# Antibody Fv variants against an Spx/MgsR family regulator

The target was an Spx/MgsR family transcriptional regulator from Alkalimonas. Its site was a largely polar surface of helices and loops, rich in arginine.

Target sequence: MITLYGIPNCDTIKKARRWLEQQQEPYQFIDYREQPLGKEQLQAAIEELGYDKVLNNRSTTYRQLPATDKDKLNSSKALQLLLQHPTLIKRPLLHCSLGYRVGFSEASYQQLLEQLA

Starting Fv: VH: EVQLVESGGGLVQPGGSLRLSCAASGFTFSDYDMNWVRQAPGKGLEWVGEILSEIEGYTTHYAESVKGRFTISRDDSKNSLYLQMNSLKTEDTAVYYCARDGYYSWGSDGPENEQMPWGQGTTVTVSS VL: DIVMTQTPLSLSVTPGQPASISCKSSQSLVDSVGYTFLNWVLQKPGQSPQRLIYEASKRVSGVPDRFSGSGSGTDFTLKISRVEAEDVGVYYCMQLKPYWTFGQGTKLEIK

Antibody residues are marked HC (heavy chain) or LC (light chain), and unmarked residues belong to the target. Numbering is sequential along each chain and follows no antibody scheme. All structures and outcomes were computational predictions, and none was checked by experiment. Each variant was built on and compared with the working design, the best so far.

## 1. HC E50D

HC E50, in CDR-H2, hydrogen-bonded to Q64. Shortening it to aspartate left predicted affinity about level, and the starting design was retained. HC D50 only grazed T60 and Q64, suggesting that the hydrogen bond had contributed little.

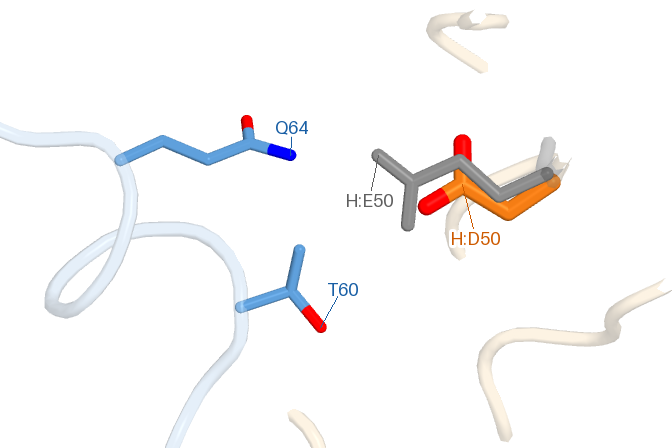
HC E50D, with the old side chain in gray, the new one in orange, and target T60 and Q64 in blue. Each close-up shows one of several predicted models, with close polar atoms joined by dashes; only those that persist from model to model count as bonds in the text.

## 2. HC E54K and HC S105T

HC E54 in CDR-H2 brushed R33, while HC S105 in CDR-H3 hydrogen-bonded to R91 through both backbone and side chain. Predicted affinity fell, and the pair was dropped. No reliable pose emerged. Lysine near the positive R33 may have been repelled, although this variant could not separate the two substitutions.

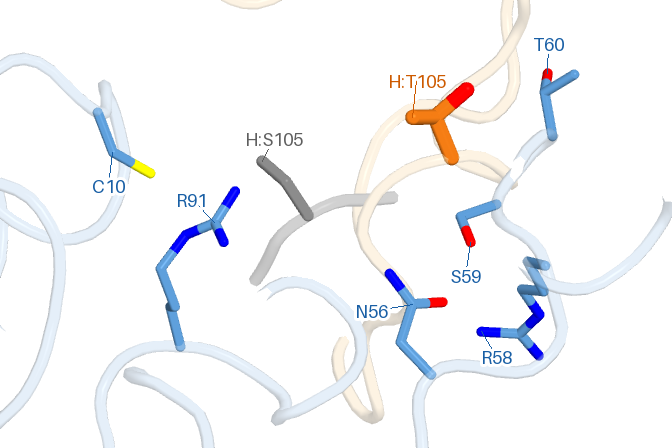
HC S105T, with target residues including N56, T60 and R91.

## 3. LC F37R

Arginine replaced LC F37, a CDR-L1 ring that lay against R63. The variant scored far below the working design and could not be placed on the target with confidence. It probably lost a flat packing surface while bringing positive charge up to R63.

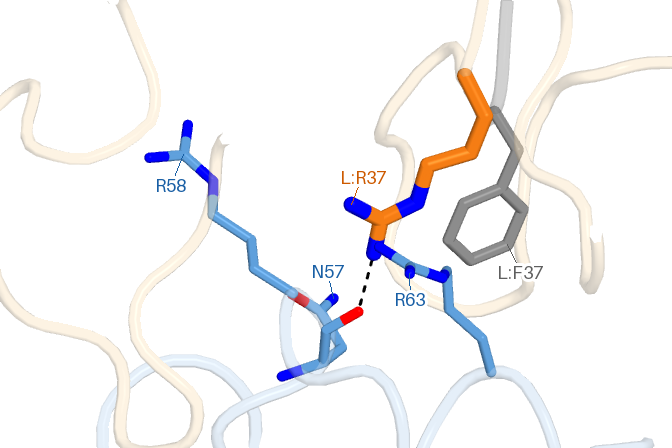
LC F37R beside target N57, R58 and R63.

## 4. HC I55L and HC S105T

HC I55 in CDR-H2 rested on I7 and T87, and HC S105 hydrogen-bonded to R91. Predicted affinity hardly moved, so neither substitution was kept. Leucine preserved the packing, whereas threonine made only faint contact with R91. Its apparent tolerance here pointed to HC E54K as the likelier problem in variant 2.

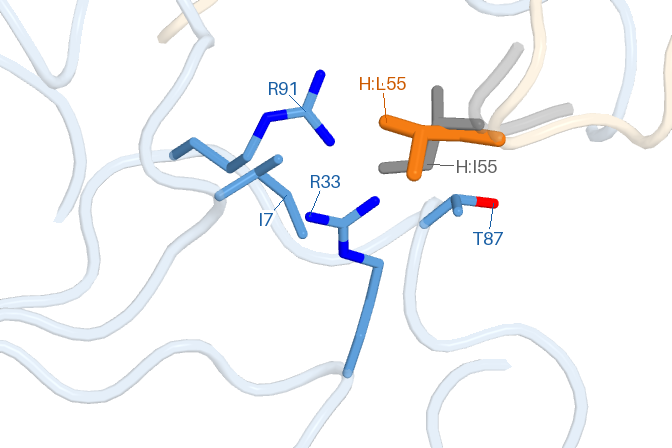
HC I55L among target I7, R33, T87 and R91.

## 5. HC D101R and HC Y103T

In CDR-H3, HC D101 formed a salt bridge with R63 and a hydrogen bond with T60, while HC Y103 skimmed R58 and R91. Together the substitutions were expected to reduce affinity sharply, and they were discarded. The pose was uncertain. Charge reversal beside R63 was a plausible cause, but losing the tyrosine ring may also have mattered.

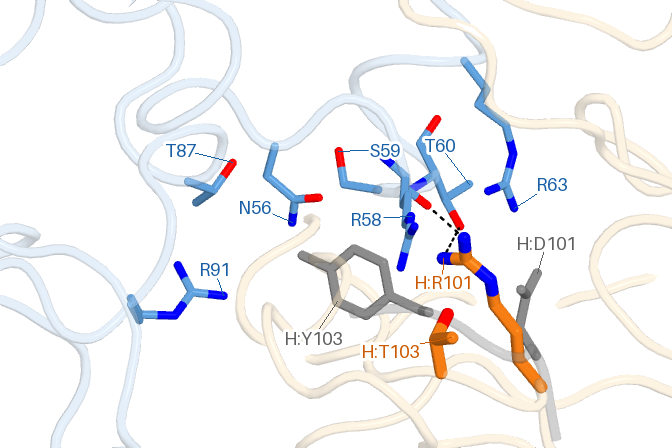
HC D101R and HC Y103T, with target residues including R58, T60, R63 and R91.

## 6. LC V33F and LC P98E

LC V33 in CDR-L1 touched N57, and LC P98 in CDR-L3 sat against R63 and Q64. Predicted affinity rose, and this variant became the working design.

LC F33 spread across Y51, D52, L55, N57 and L73, while LC E98 had no lasting target contact. Elsewhere, LC F37 gained packing against R58, and HC E50 lost its bond to Q64. The larger ring plausibly helped by covering a partly hydrophobic patch beyond valine's reach, though neither substitution was tested alone.

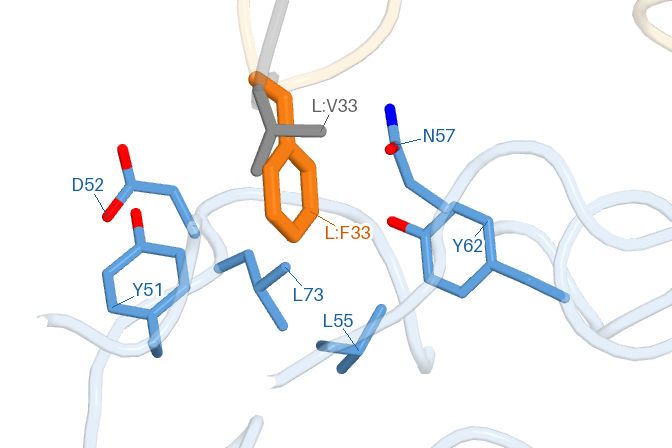
LC V33F with target Y51, D52, L55, N57, Y62 and L73.

## 7. LC F37I

LC F37 now lay against both R58 and R63. With isoleucine there, predicted affinity was far lower, so phenylalanine stayed. No dependable pose was found. Taken with variant 3, this suggested that hydrophobicity alone was insufficient and that the arginines favored a flat aromatic face.

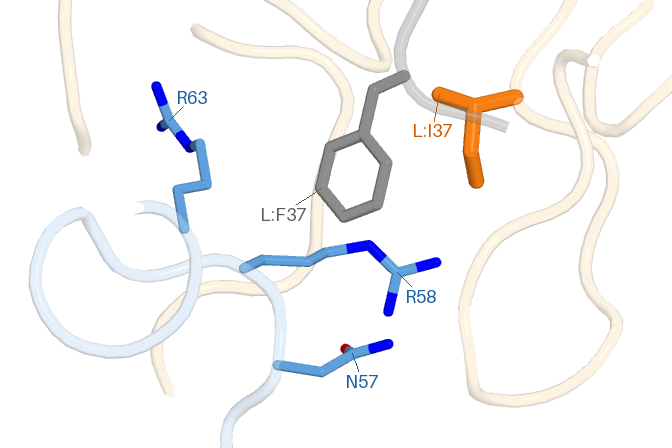
LC F37I near target N57, R58 and R63.

## 8. HC Y104N

HC Y104 in CDR-H3 made only glancing contact with N56 in the working design. Asparagine was expected to enhance affinity and was carried forward.

HC N104 likewise only grazed N56, so its own contacts did not explain the gain. Elsewhere, HC E50 regained its bond to Q64 and HC E54 formed a salt bridge with R33, while HC T28 lost a hydrogen bond to D11 and HC E56 its packing on T87. Removing the ring may have let the loops settle differently.

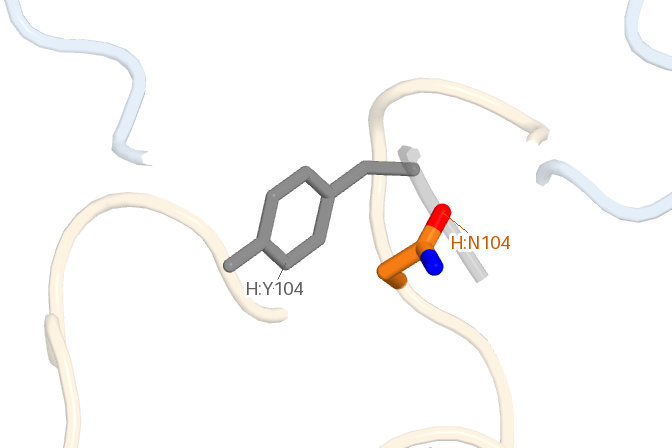
Close-up of HC Y104N.

## 9. LC Y35T

Threonine replaced LC Y35, which leaned on R58 from CDR-L1. This variant scored above the working design and took its place. LC T35 hydrogen-bonded to N57, LC F33 extended to Y62, and HC E56 again packed against T87, although a salt bridge from HC D109 to R58 disappeared. The short polar side chain probably allowed a closer fit around N57.

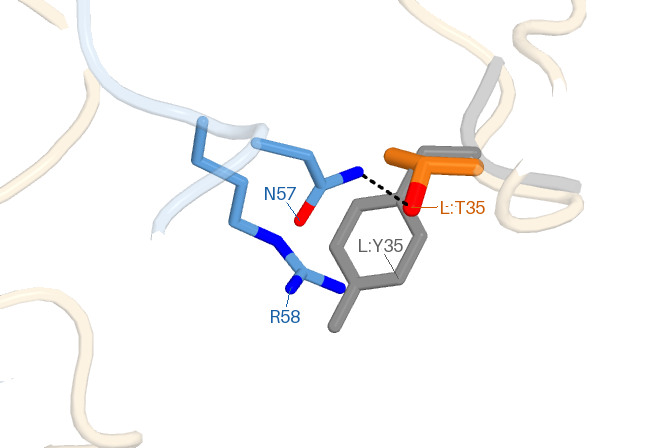
LC Y35T beside target N57 and R58.

## 10. HC W106L

HC W106 in CDR-H3 covered C10, D11, T12 and R91 and shared a backbone hydrogen bond with R91. Leucine lowered predicted affinity and was not adopted. It kept that bond and the packing on C10 and R91, but no longer reached D11 or T12. The HC E54 salt bridge was among several other contacts lost. Leucine was probably too small for this surface.

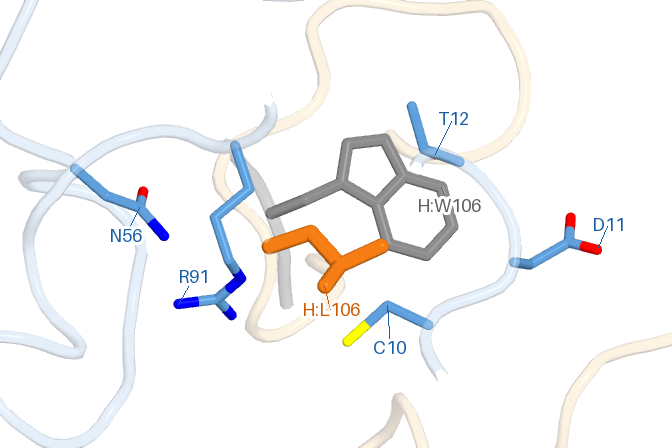
HC W106L with target C10, D11, T12, N56 and R91.

## 11. HC W106Q

The same tryptophan, spanning C10 to T12 and R91, was changed to glutamine. Predicted affinity fell, and tryptophan remained. Glutamine touched all the same residues and added hydrogen bonds to D11 and T12, so the contacts alone did not account for the loss. Both replacements were consistent with a need for a broad, rigid ring.

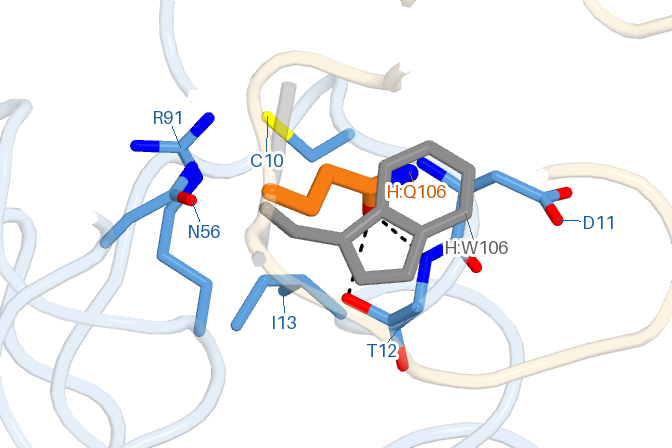
HC W106Q, with target residues including C10, D11, T12 and R91.

## 12. HC D101E

HC D101, the salt-bridge partner of R63, was lengthened to glutamate. The variant scored about level with the working design, which was retained. The bridge survived, suggesting that charge mattered more here than exact length.

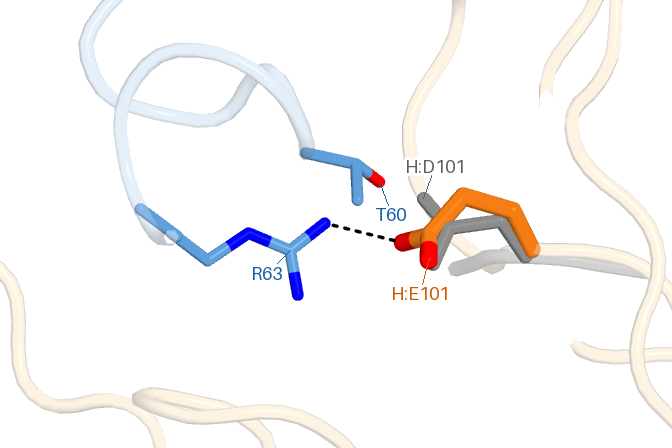
HC D101E beside target T60 and R63.

## 13. HC D31I and LC S32D

HC D31 in CDR-H1 contacted C10 and hydrogen-bonded to the D11 backbone, while LC S32 in CDR-L1 lightly touched Y62, K70 and L73. Predicted affinity fell steeply, and both substitutions were dropped.

HC I31 merely brushed N9 and C10. LC D32 bonded to the backbone of K72 and L73 but sat near the negative D71, and HC S105 lost hydrogen bonds to N56 and R91. Lost polar contacts, charge repulsion or both could have been responsible.

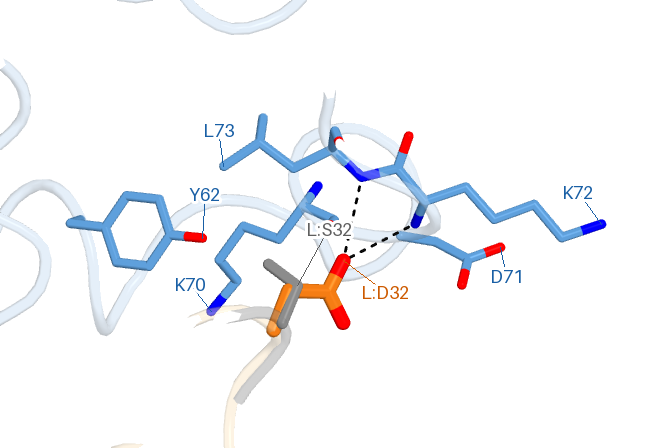
LC S32D with target Y62, K70, D71, K72 and L73.

## 14. HC G107T and LC Y99H

HC G107 in CDR-H3 lay at the fringe of N56 and K90, and LC Y99 in CDR-L3 packed against Q64. The pair was expected to hurt affinity badly and was set aside. Threonine found no stable partner, histidine scarcely reached Q64, and HC S105 lost its backbone bond to R91. The loop may have needed glycine's flexibility, or Q64 the larger ring.

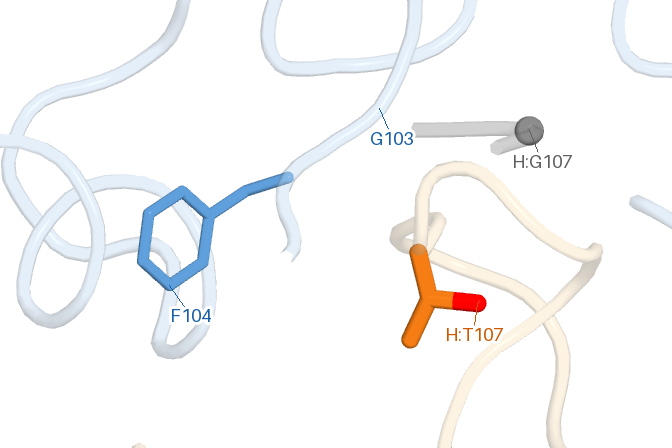
HC G107T near target G103 and F104.

## 15. HC Y103V

HC Y103 by now rested against R58. The valine variant scored far below the working design. Valine made no consistent target contact, and despite new hydrogen bonds elsewhere, HC S105 lost its bonds to R91 and HC E54 its bridge to R33. The tyrosine probably both covered R58 and helped position CDR-H3.

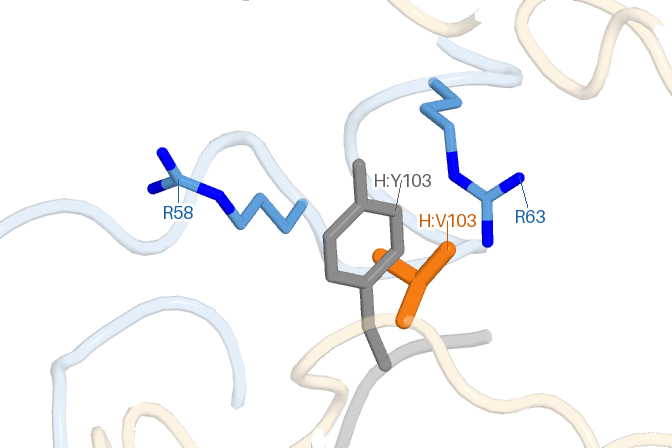
HC Y103V with target R58 and R63.

## 16. HC G107N and LC F33Y

HC G107 skirted N56 and K90, while LC F33 occupied the patch around Y51, L55 and L73. Predicted affinity was much lower, and the working design stood.

Asparagine grazed K90, R91 and G103, and tyrosine kept the patch contacts except L55. Burying a hydroxyl may have been costly. Variant 14 had also lost this glycine, which cast suspicion on that change without isolating it.

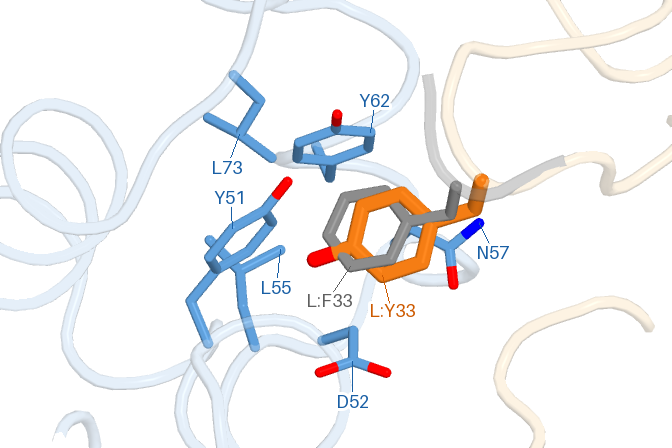
LC F33Y among target Y51, D52, L55, N57, Y62 and L73.

## 17. HC T28R

HC T28 in CDR-H1 had marginal contact with N9 and D11. Arginine left predicted affinity essentially unchanged and was not kept. It hydrogen-bonded to N9 and lay against D11 and K14, but repulsion from K14 may have offset those additions.

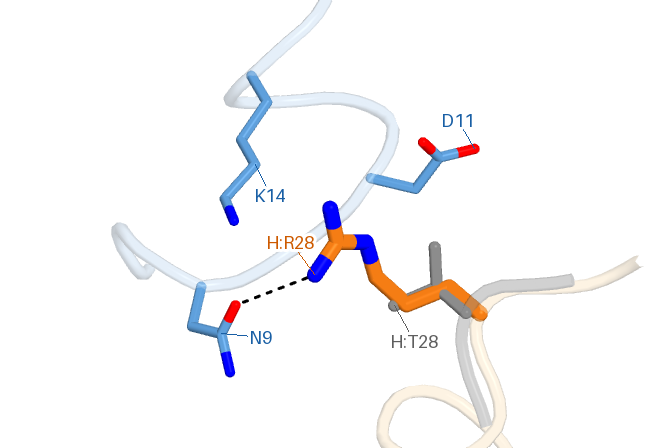
HC T28R beside target N9, D11 and K14.

## The best design and what the target favored

Variant 9 was the best overall, carrying LC V33F, LC P98E, HC Y104N and LC Y35T. Its interface was modelled with confidence, and its predicted affinity was far higher than that of the start.

Final Fv: VH: EVQLVESGGGLVQPGGSLRLSCAASGFTFSDYDMNWVRQAPGKGLEWVGEILSEIEGYTTHYAESVKGRFTISRDDSKNSLYLQMNSLKTEDTAVYYCARDGYNSWGSDGPENEQMPWGQGTTVTVSS VL: DIVMTQTPLSLSVTPGQPASISCKSSQSLVDSFGTTFLNWVLQKPGQSPQRLIYEASKRVSGVPDRFSGSGSGTDFTLKISRVEAEDVGVYYCMQLKEYWTFGQGTKLEIK

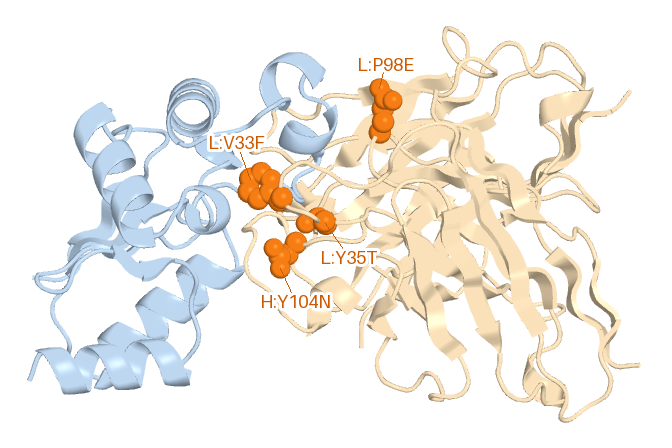
The final complex, with the target in pale blue, the antibody in pale orange, and side chains that differ from the start as orange spheres.

The predictions favored meeting the target's arginines with aromatic rings and acids. The main rings were LC F37 against R58 and R63, HC Y103 against R58, and HC W106 across R91 and C10 to T12. Either acid served at HC 101 opposite R63, while HC E54 paired with R33 and LC E55 with R58. The best design also placed phenylalanine at LC 33 over the patch around L55, and small polar residues scored above tyrosine at LC 35 and HC 104.

The predictions argued against non-aromatic replacements at LC 37, HC 103 and HC 106, even one that added hydrogen bonds. Paired substitutions gave less certain warnings against positive charge at HC 54 or HC 101, an acid near D71, tyrosine at LC 33, and the loss of HC D31, HC G107 or LC Y99. The substitutions tried at HC 28, HC 50 and HC 55 appeared tolerated but offered no predicted gain.